# Designing an antibody Fv against an MmcQ/YjbR family protein

The target is an MmcQ/YjbR family DNA-binding protein from the Opitutaceae bacteria, and the sequence used here may be just one domain of it.

Target sequence: MAATLTLVRRLALALPEVTERLCHGTPTFYVRKKLMLRMWEDGETLVCKLPMELRDTLIDEAPDVFSTTDHYRDYPTVLINLNAVSPSVLATRITAAWREVAPAKLVAQHPTLST

The site spans helices and loops, mainly from Pro51 to Phe66 and from Ala84 to Thr92, and mixes acidic residues with nonpolar ones. The binder is an antibody Fv made of a heavy variable domain (VH) and a light one (VL).

Starting design: VH: QVQLQESGPGLVAPSQSLSITCTVSGFSLTSSVVNWVRQPPGKGLEWLGMIRYDGSTAYNSALKSRLSISKDNSKSQVFLKMNSLHTDDTARYYCARSTEKGMAYWGQGTTVTVSS VL: DIVLTQSPASLSASVGETVTITCRASGNVYPAVAWYQQKQGKSPQLLVYYAFLLADGVPSRFSGSGSGTQYSLKINSLQPDDFGSYYCQHLQRYKTFGGGTKLEIK

The predicted pose of the binder on its target:
């Protein structure tokens, strides 16, 4: 079952102190002014923050779901194909992006989101 | 329906080469990653290597001088070759497909015995 | 290369018991850890991926946990069908399996 922007919004905006605004005309999600997720204009690709080592692992396991480009090569991000990702994997990736980007004090206040 | 099936020689002499074919169906090799894993009798699983959608490979570092993985996308086949066989290479050899939900699809495996 | 140390190597338990199998990594695996069940004569079957996500069709009495270098598989209320071998695997670059745990009925 394919994921949608509606699902991305529901998952992201449920996380502590996450807000949405447009960045270069596309929906972009922040925790305390730091970008954690960004939609591409195609409405089908989500840019998601994570460690580069995990990005490489995800791409090696599922290149139909996870990718990168030359533009993002040196950034700690992965591209997620919303037409291919399952809702459970998407939820895990979005929560992890929040934990990666959010201030340590905020993460410590929500220990149940560390899994 | 996703399926993988290994086909190998059964018995091979030491110092010779092993060739195993994994024939796949229900998915495309141009968008998928296929792994090779072996299991000696009574022992654990050992990852041998993988071939990515673009044809690039990665190998178990202890074995990489003897391993070669290749594929033919149009025939839906992945190939494992191992040179300079020892009796310790006796094992059941599996191919397995990775997805975003892990290495969930395995062939039945094929047994290769290395003996004179 | 990251080495996985799986313990115990073997375990005897009764139907209805709860057991825990551990997997310790020699370095950070960024919870890219999987767990497999293998019954005698059969191919491995995926139970858990990314440390805690259950594979499709796996009963909820299985659960994975862990972070950093320490990971566990827990099986609540053992059933007769749960006896067999269990393997952890990390998924980074060099996809190493743990040495296995044989779970026997007793």

Every structure and binding outcome described here is a computational prediction, not a measurement. Each round edits the baseline, meaning the best design so far, and is compared with it. Binder residues are marked VH or VL, and numbering runs sequentially along each chain instead of following an antibody scheme.

## Round 1: VH V33H

Say we engineer VH V33H into the binder: gain, loss, or no real change in binding? A large predicted loss, so the baseline stays.

VH Val33, in CDR-H1, packs against the target's Pro63. With histidine there, the Fv has no reliable modelled position on the target. A compact nonpolar side chain suits a proline ring, and the larger, more polar imidazole may not fit.

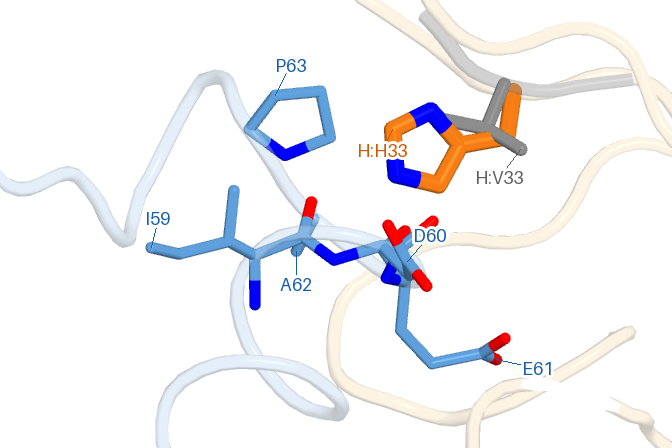
VH V33H is overlaid on the earlier pose near target Ile59 to Pro63, with the old side chain gray, the new one orange and target residues blue. Throughout, dashed lines are the polar contacts of just the one model drawn; some don't hold up in repeat predictions, and the text doesn't count them.

## Round 2: VH R52K

Is VH R52K affinity-enhancing, affinity-reducing, or affinity-neutral? It is predicted to be strongly affinity-reducing, and we drop it.

VH Arg52, in CDR-H2, forms a salt bridge with target Asp60. Lysine keeps the positive charge, yet the complex can no longer be modelled with confidence. The pairing probably depends on arginine's reach and its flat guanidinium group, which can meet both oxygens of a carboxylate.

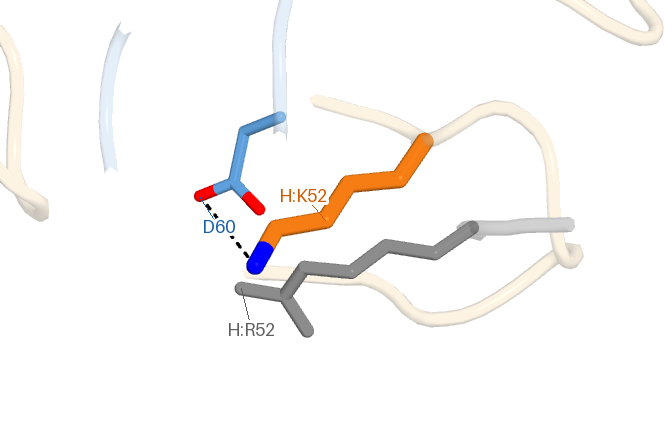
VH R52K is shown beside target Asp60.

## Round 3: VH T99N

Does the VH T99N variant bind more strongly or more weakly? Much more weakly, by prediction, so the baseline holds.

VH Thr99, in CDR-H3, only grazes target Glu61 and Ala62, and the asparagine variant finds no dependable binding position. Such light contact does not explain so large an effect. Threonine's branched side chain may help hold the loop in shape.

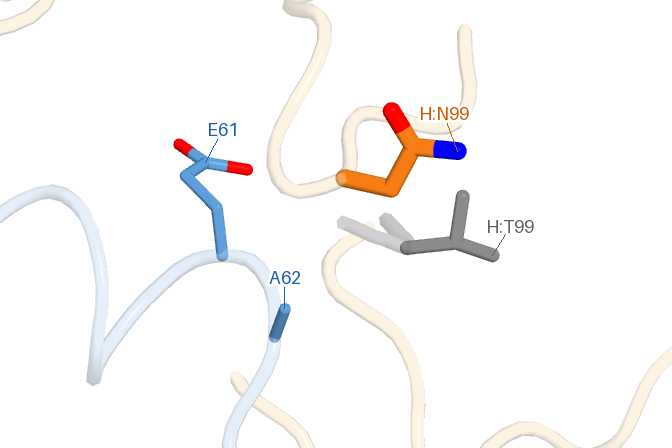
VH T99N is shown with target Glu61 and Ala62.

## Round 4: VL L91A

Does VL L91A make the binder stick better to the target? No, predicted binding is far worse, and leucine stays.

VL Leu91, in CDR-L3, packs against target Glu61. A glutamate has nonpolar carbons behind its charged tip, and leucine can rest on them. Alanine probably leaves a gap, and the way this variant would dock is uncertain.

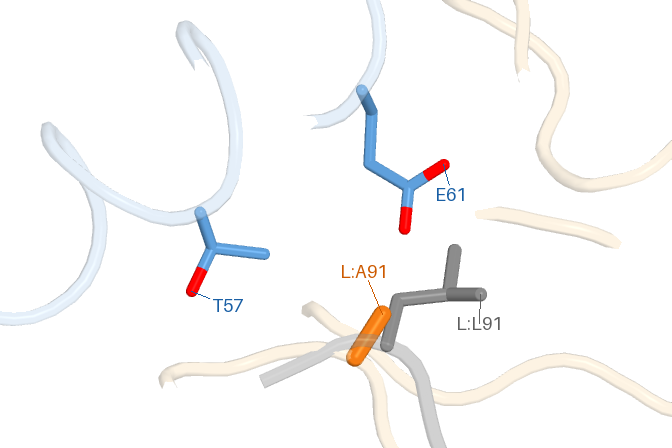
VL L91A is shown with target Thr57 and Glu61.

## Round 5: VH S98R and VL R93K

Suppose we introduce VH S98R and VL R93K together: does binding gain, lose, or hold steady? The prediction is a heavy loss, and neither edit is kept.

VH Ser98, in CDR-H3, packs against target Glu61 and hydrogen-bonds to it, while VL Arg93, in CDR-L3, just brushes target Thr57. The variant yields no trustworthy complex. Arginine complements glutamate in charge but may be too long for a space that serine fills. With both edits made at once, the cause remains open.

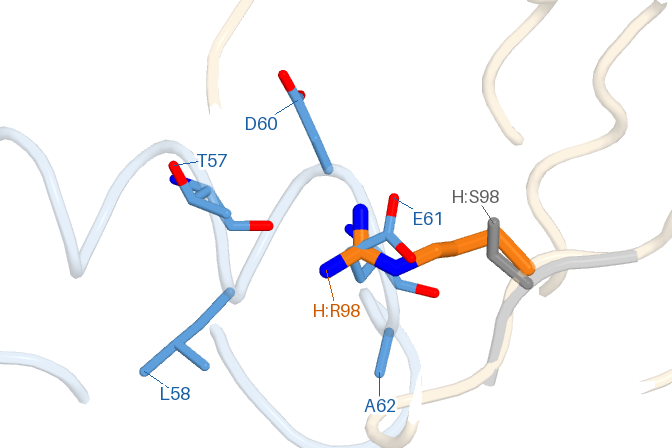
VH S98R is overlaid on the earlier pose among target Thr57, Leu58, Asp60, Glu61 and Ala62.

## Round 6: VL Y30W and VL L91K

Would you class VL Y30W with VL L91K as raising affinity, lowering it, or leaving it alone? The pair sharply lowers computed affinity and is set aside.

VL Tyr30, in CDR-L1, lies against target Pro51 and Glu53, and VL Leu91 against Glu61. After the edits, the model cannot place the Fv securely. Tryptophan adds bulk, while lysine trades a branched nonpolar surface for a flexible, charged one. Losing this leucine is also costly in round 4, but either edit could be responsible here.

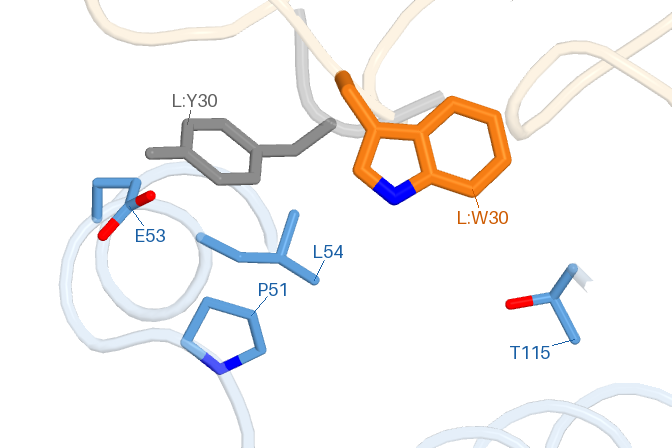
VL Y30W is shown with target Pro51, Glu53, Leu54 and Thr115.

## Round 7: VL P31Q

Which word fits binding after VL P31Q, stronger or weaker? Stronger, in the prediction, and this variant becomes the baseline.

VL Pro31, in CDR-L1, has no lasting contact with the target. Glutamine reaches far enough to skim target Arg99 and Thr115, and elsewhere VL Gln92 gains a hydrogen bond to target Thr57. The direct contacts are faint, so the benefit may come partly from freeing the backbone that proline constrains.

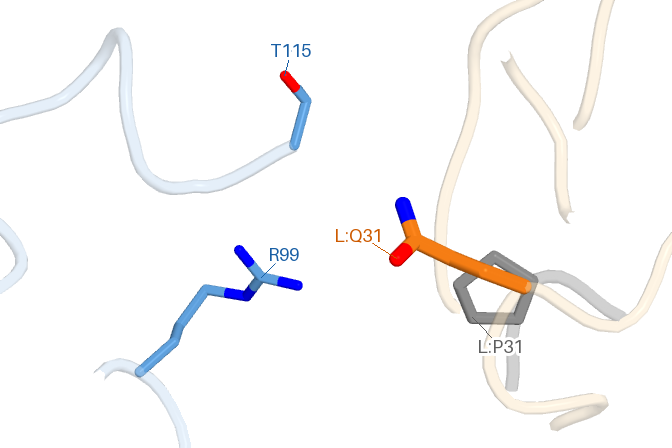
VL P31Q is shown with target Arg99 and Thr115.

## Round 8: VL A51G

Will VL A51G help the Fv hold on to the target? No, modelled binding stays roughly where it is, and the edit is not carried forward.

This CDR-L2 position makes no consistent target contact as either alanine or glycine. Removing the methyl group appears to take nothing from the interface and add nothing to it.

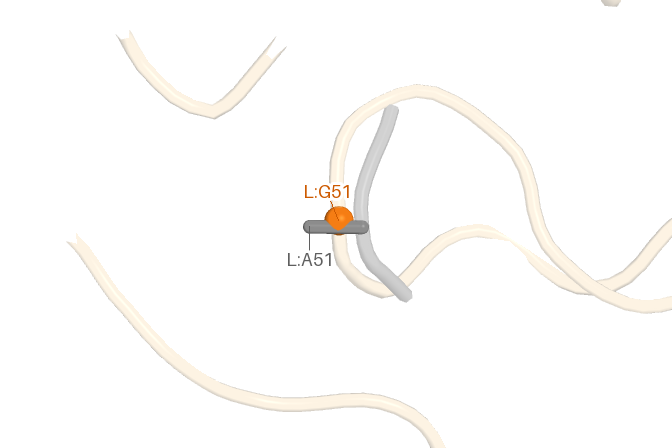
VL A51G is shown with no target residue close enough to draw.

## Round 9: VL Y30R

If we build in VL Y30R, is the result a gain, a loss, or no real change? A predicted loss, so tyrosine remains.

In this baseline, VL Tyr30 packs against target Pro51, Glu53 and Leu54. Arginine keeps the Pro51 contact and forms a salt bridge with Glu53, but it gives up Leu54, and the hydrogen bond from VL Gln92 to target Thr57 disappears. An ion pair that competes with water apparently does not repay the loss of broad aromatic packing and that bond.

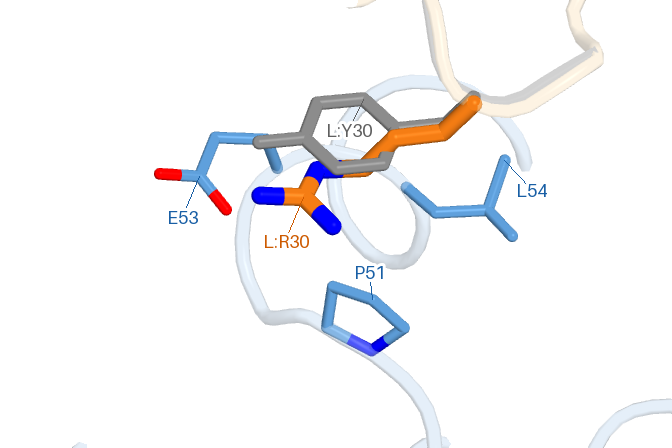
VL Y30R is shown with target Pro51, Glu53 and Leu54.

## Round 10: VH S32Y

How would you categorise VH S32Y: affinity-enhancing, affinity-reducing, or neutral? It is modelled as severely affinity-reducing, and the baseline is unchanged.

VH Ser32, in CDR-H1, does not steadily touch the target, yet tyrosine there leaves the docking unresolved. No lost contact of the serine accounts for this. A large ring might disturb the neighbouring VH Val33, which rests on target Pro63.

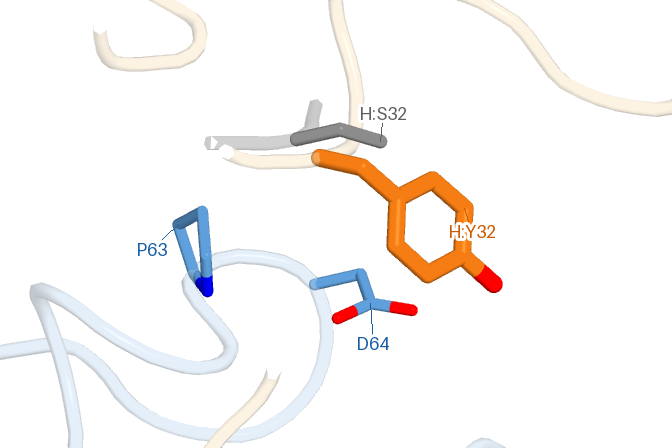
VH S32Y is overlaid on the earlier pose near target Pro63 and Asp64.

## Round 11: VH S32N

Is binding stronger or weaker with VH S32N? Neither: it is predicted to be about equal, and we keep serine.

Like serine, asparagine stays out of regular contact with the target. A hydrogen bond appears elsewhere, between VL Gln31 and target Arg99, without a clear benefit. Set beside round 10, this suggests that the position tolerates a modest polar side chain more readily than a bulky ring.

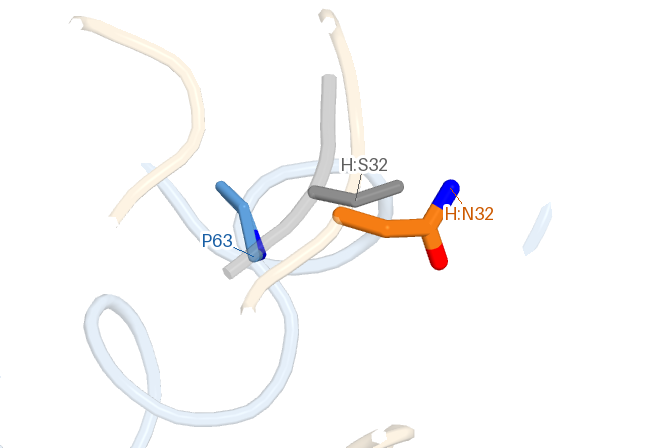
VH S32N is shown near target Pro63.

## Round 12: VL Q92F

Does VL Q92F give the binder a better grip? Yes, it improves predicted binding and joins the baseline.

VL Gln92, in CDR-L3, hydrogen-bonds to target Thr57. Phenylalanine gives up that bond and packs against target Glu53, while VH Arg52 adds packing against target Asp60. Covering this part of the helix with a ring seems to be worth more than the polar contact it replaces.

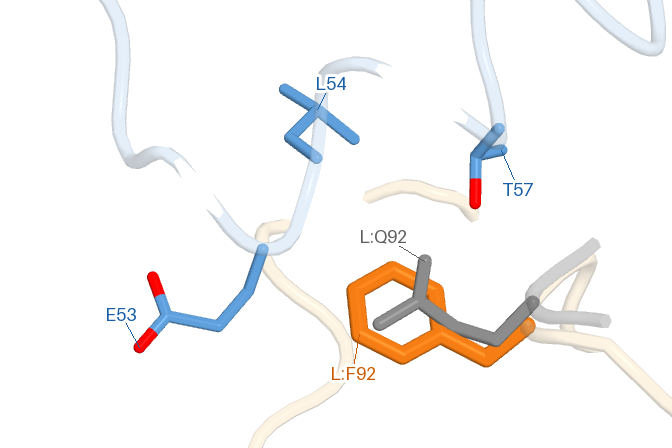
VL Q92F is shown with target Glu53, Leu54 and Thr57.

## Round 13: VH M50G and VL F92L

Say we combine VH M50G with VL F92L: gain, loss, or little change? A large computed loss, and both edits are discarded.

VH Met50, in CDR-H2, packs against target Asp60, a contact that glycine cannot supply. At VL position 92, leucine rests on target Thr57 instead of Glu53. The packing of VH Val33 on Pro63 and of VL Leu91 on Glu61 also vanishes. This suggests a loosening across the interface, though we cannot divide the blame between the edits.

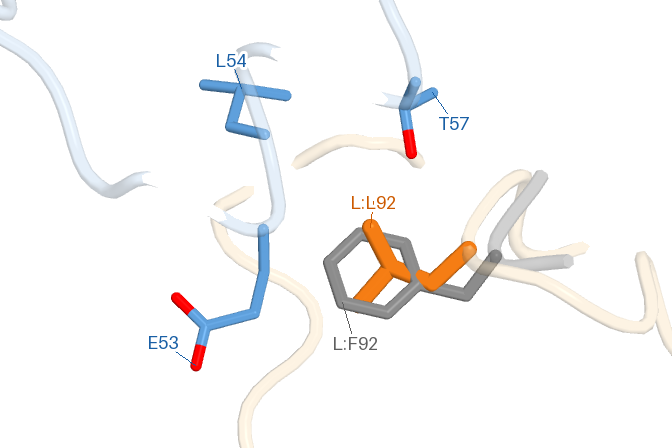
VL F92L is shown with target Glu53, Leu54 and Thr57.

## Round 14: VH S32Y

On the baseline that now carries VL Phe92, does VH S32Y enhance affinity, reduce it, or make no difference? It greatly reduces predicted affinity and is again left out.

Here VH Ser32 lightly touches target Pro63. Tyrosine makes no stable target contact, and VH Val33 loses its packing on Pro63. That supports the inference from round 10 that the ring unsettles its neighbour.

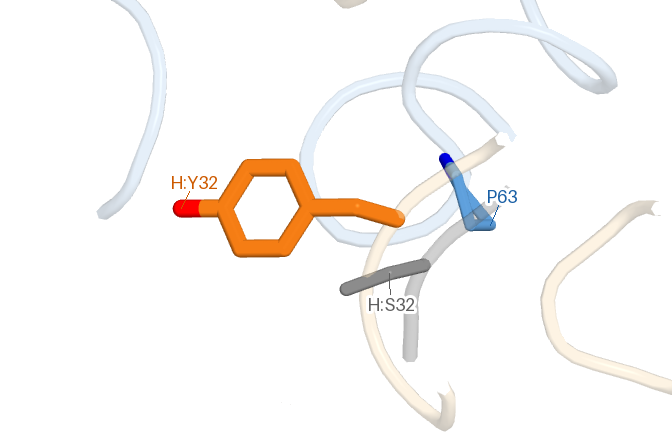
VH S32Y is shown beside target Pro63.

## Round 15: VH S98Y

Stronger or weaker: how does the VH S98Y variant bind? The prediction is far weaker, so the baseline stands.

VH Ser98 packs closely against target Glu61 and hydrogen-bonds to it. Tyrosine also has a hydroxyl, but at the far end of a rigid ring, and no convincing bound arrangement emerges. Together with the arginine variant in round 5, this points to limited room here.

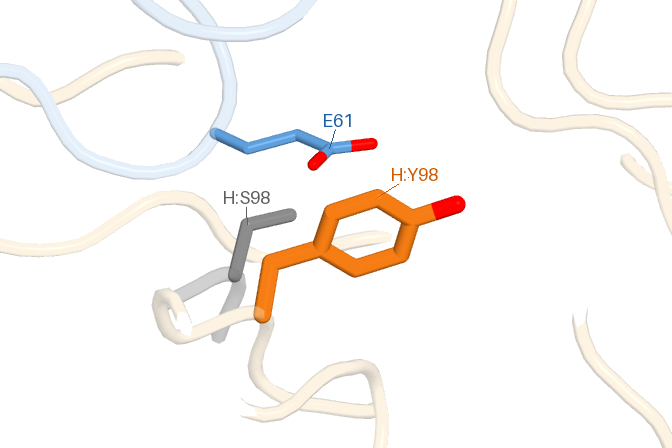
VH S98Y is shown beside target Glu61.

## Round 16: VH Y53N and VL Y94G

Do VH Y53N and VL Y94G together make the binder stick better? Yes, modelled binding improves, and both edits are kept.

VH Tyr53, in CDR-H2, packs against target Pro63, and the smaller asparagine does too. VL position 94, in CDR-L3, makes no sustained target contact before or after. VH Arg52 loses its extra packing on target Asp60 but retains the salt bridge. These contacts do not explain the gain, and neither edit can be credited alone.

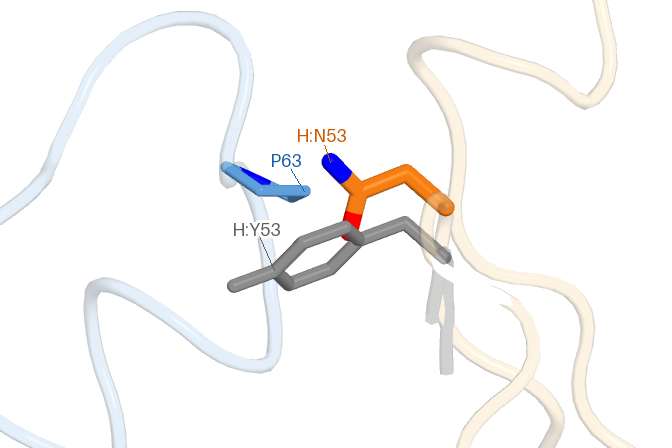
VH Y53N is shown beside target Pro63.

## The final design

The best design overall comes from round 16 and carries VH Y53N, VL P31Q, VL Q92F and VL Y94G. It is predicted to bind far better than the starting design, and its interface is modelled with confidence.

Final design: VH: QVQLQESGPGLVAPSQSLSITCTVSGFSLTSSVVNWVRQPPGKGLEWLGMIRNDGSTAYNSALKSRLSISKDNSKSQVFLKMNSLHTDDTARYYCARSTEKGMAYWGQGTTVTVSS VL: DIVLTQSPASLSASVGETVTITCRASGNVYQAVAWYQQKQGKSPQLLVYYAFLLADGVPSRFSGSGSGTQYSLKINSLQPDDFGSYYCQHLFRGKTFGGGTKLEIK

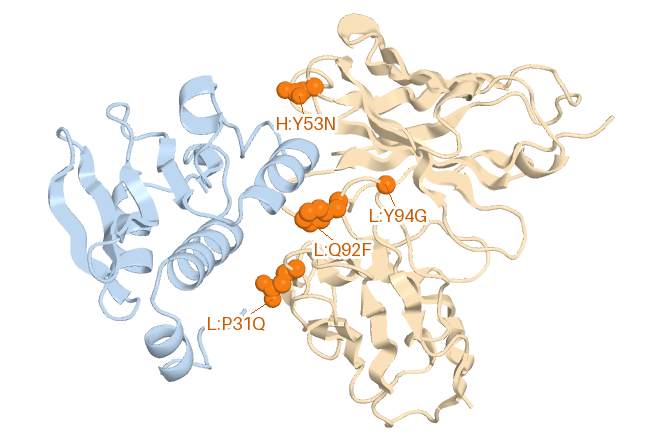
The final complex is shown with the target pale blue, the binder pale orange and the side chains that differ from the start as orange spheres.

## What this target wants from a binder

Around the target's Asp60 and Glu61, the predictions favor positive charge combined with close packing. Asp60 is met by VH Met50 and VH Arg52, for which lysine is a poor substitute. Glu61 pairs with VL Lys95 and is flanked by the small VH Ser98 and the nonpolar VL Leu91. Nearby, Pro63 suits the compact VH Val33 and accepts either asparagine or tyrosine at VH position 53.

On target Pro51, Glu53 and Leu54, the predictions favor aromatic rings, supplied by VL Tyr30 and VL Phe92. At the edge of the site, glutamine is preferred to proline at VL position 31.

Other contacts in the final model are untested by any edit, as is that of VL Lys95. VH Glu100 hydrogen-bonds to target Ser86 and packs among Val65, Val85 and Val89. VL Tyr50 rests on target Leu58, VL Phe52 on Thr92 and Thr115, and VL Leu53 on Thr92.

The predictions argue against bulky side chains at VH positions 32, 33 and 98, shrinking VL Leu91, and replacing VH Thr99 with asparagine. They also discourage giving up aromatic packing just to put a positive charge beside an acidic residue.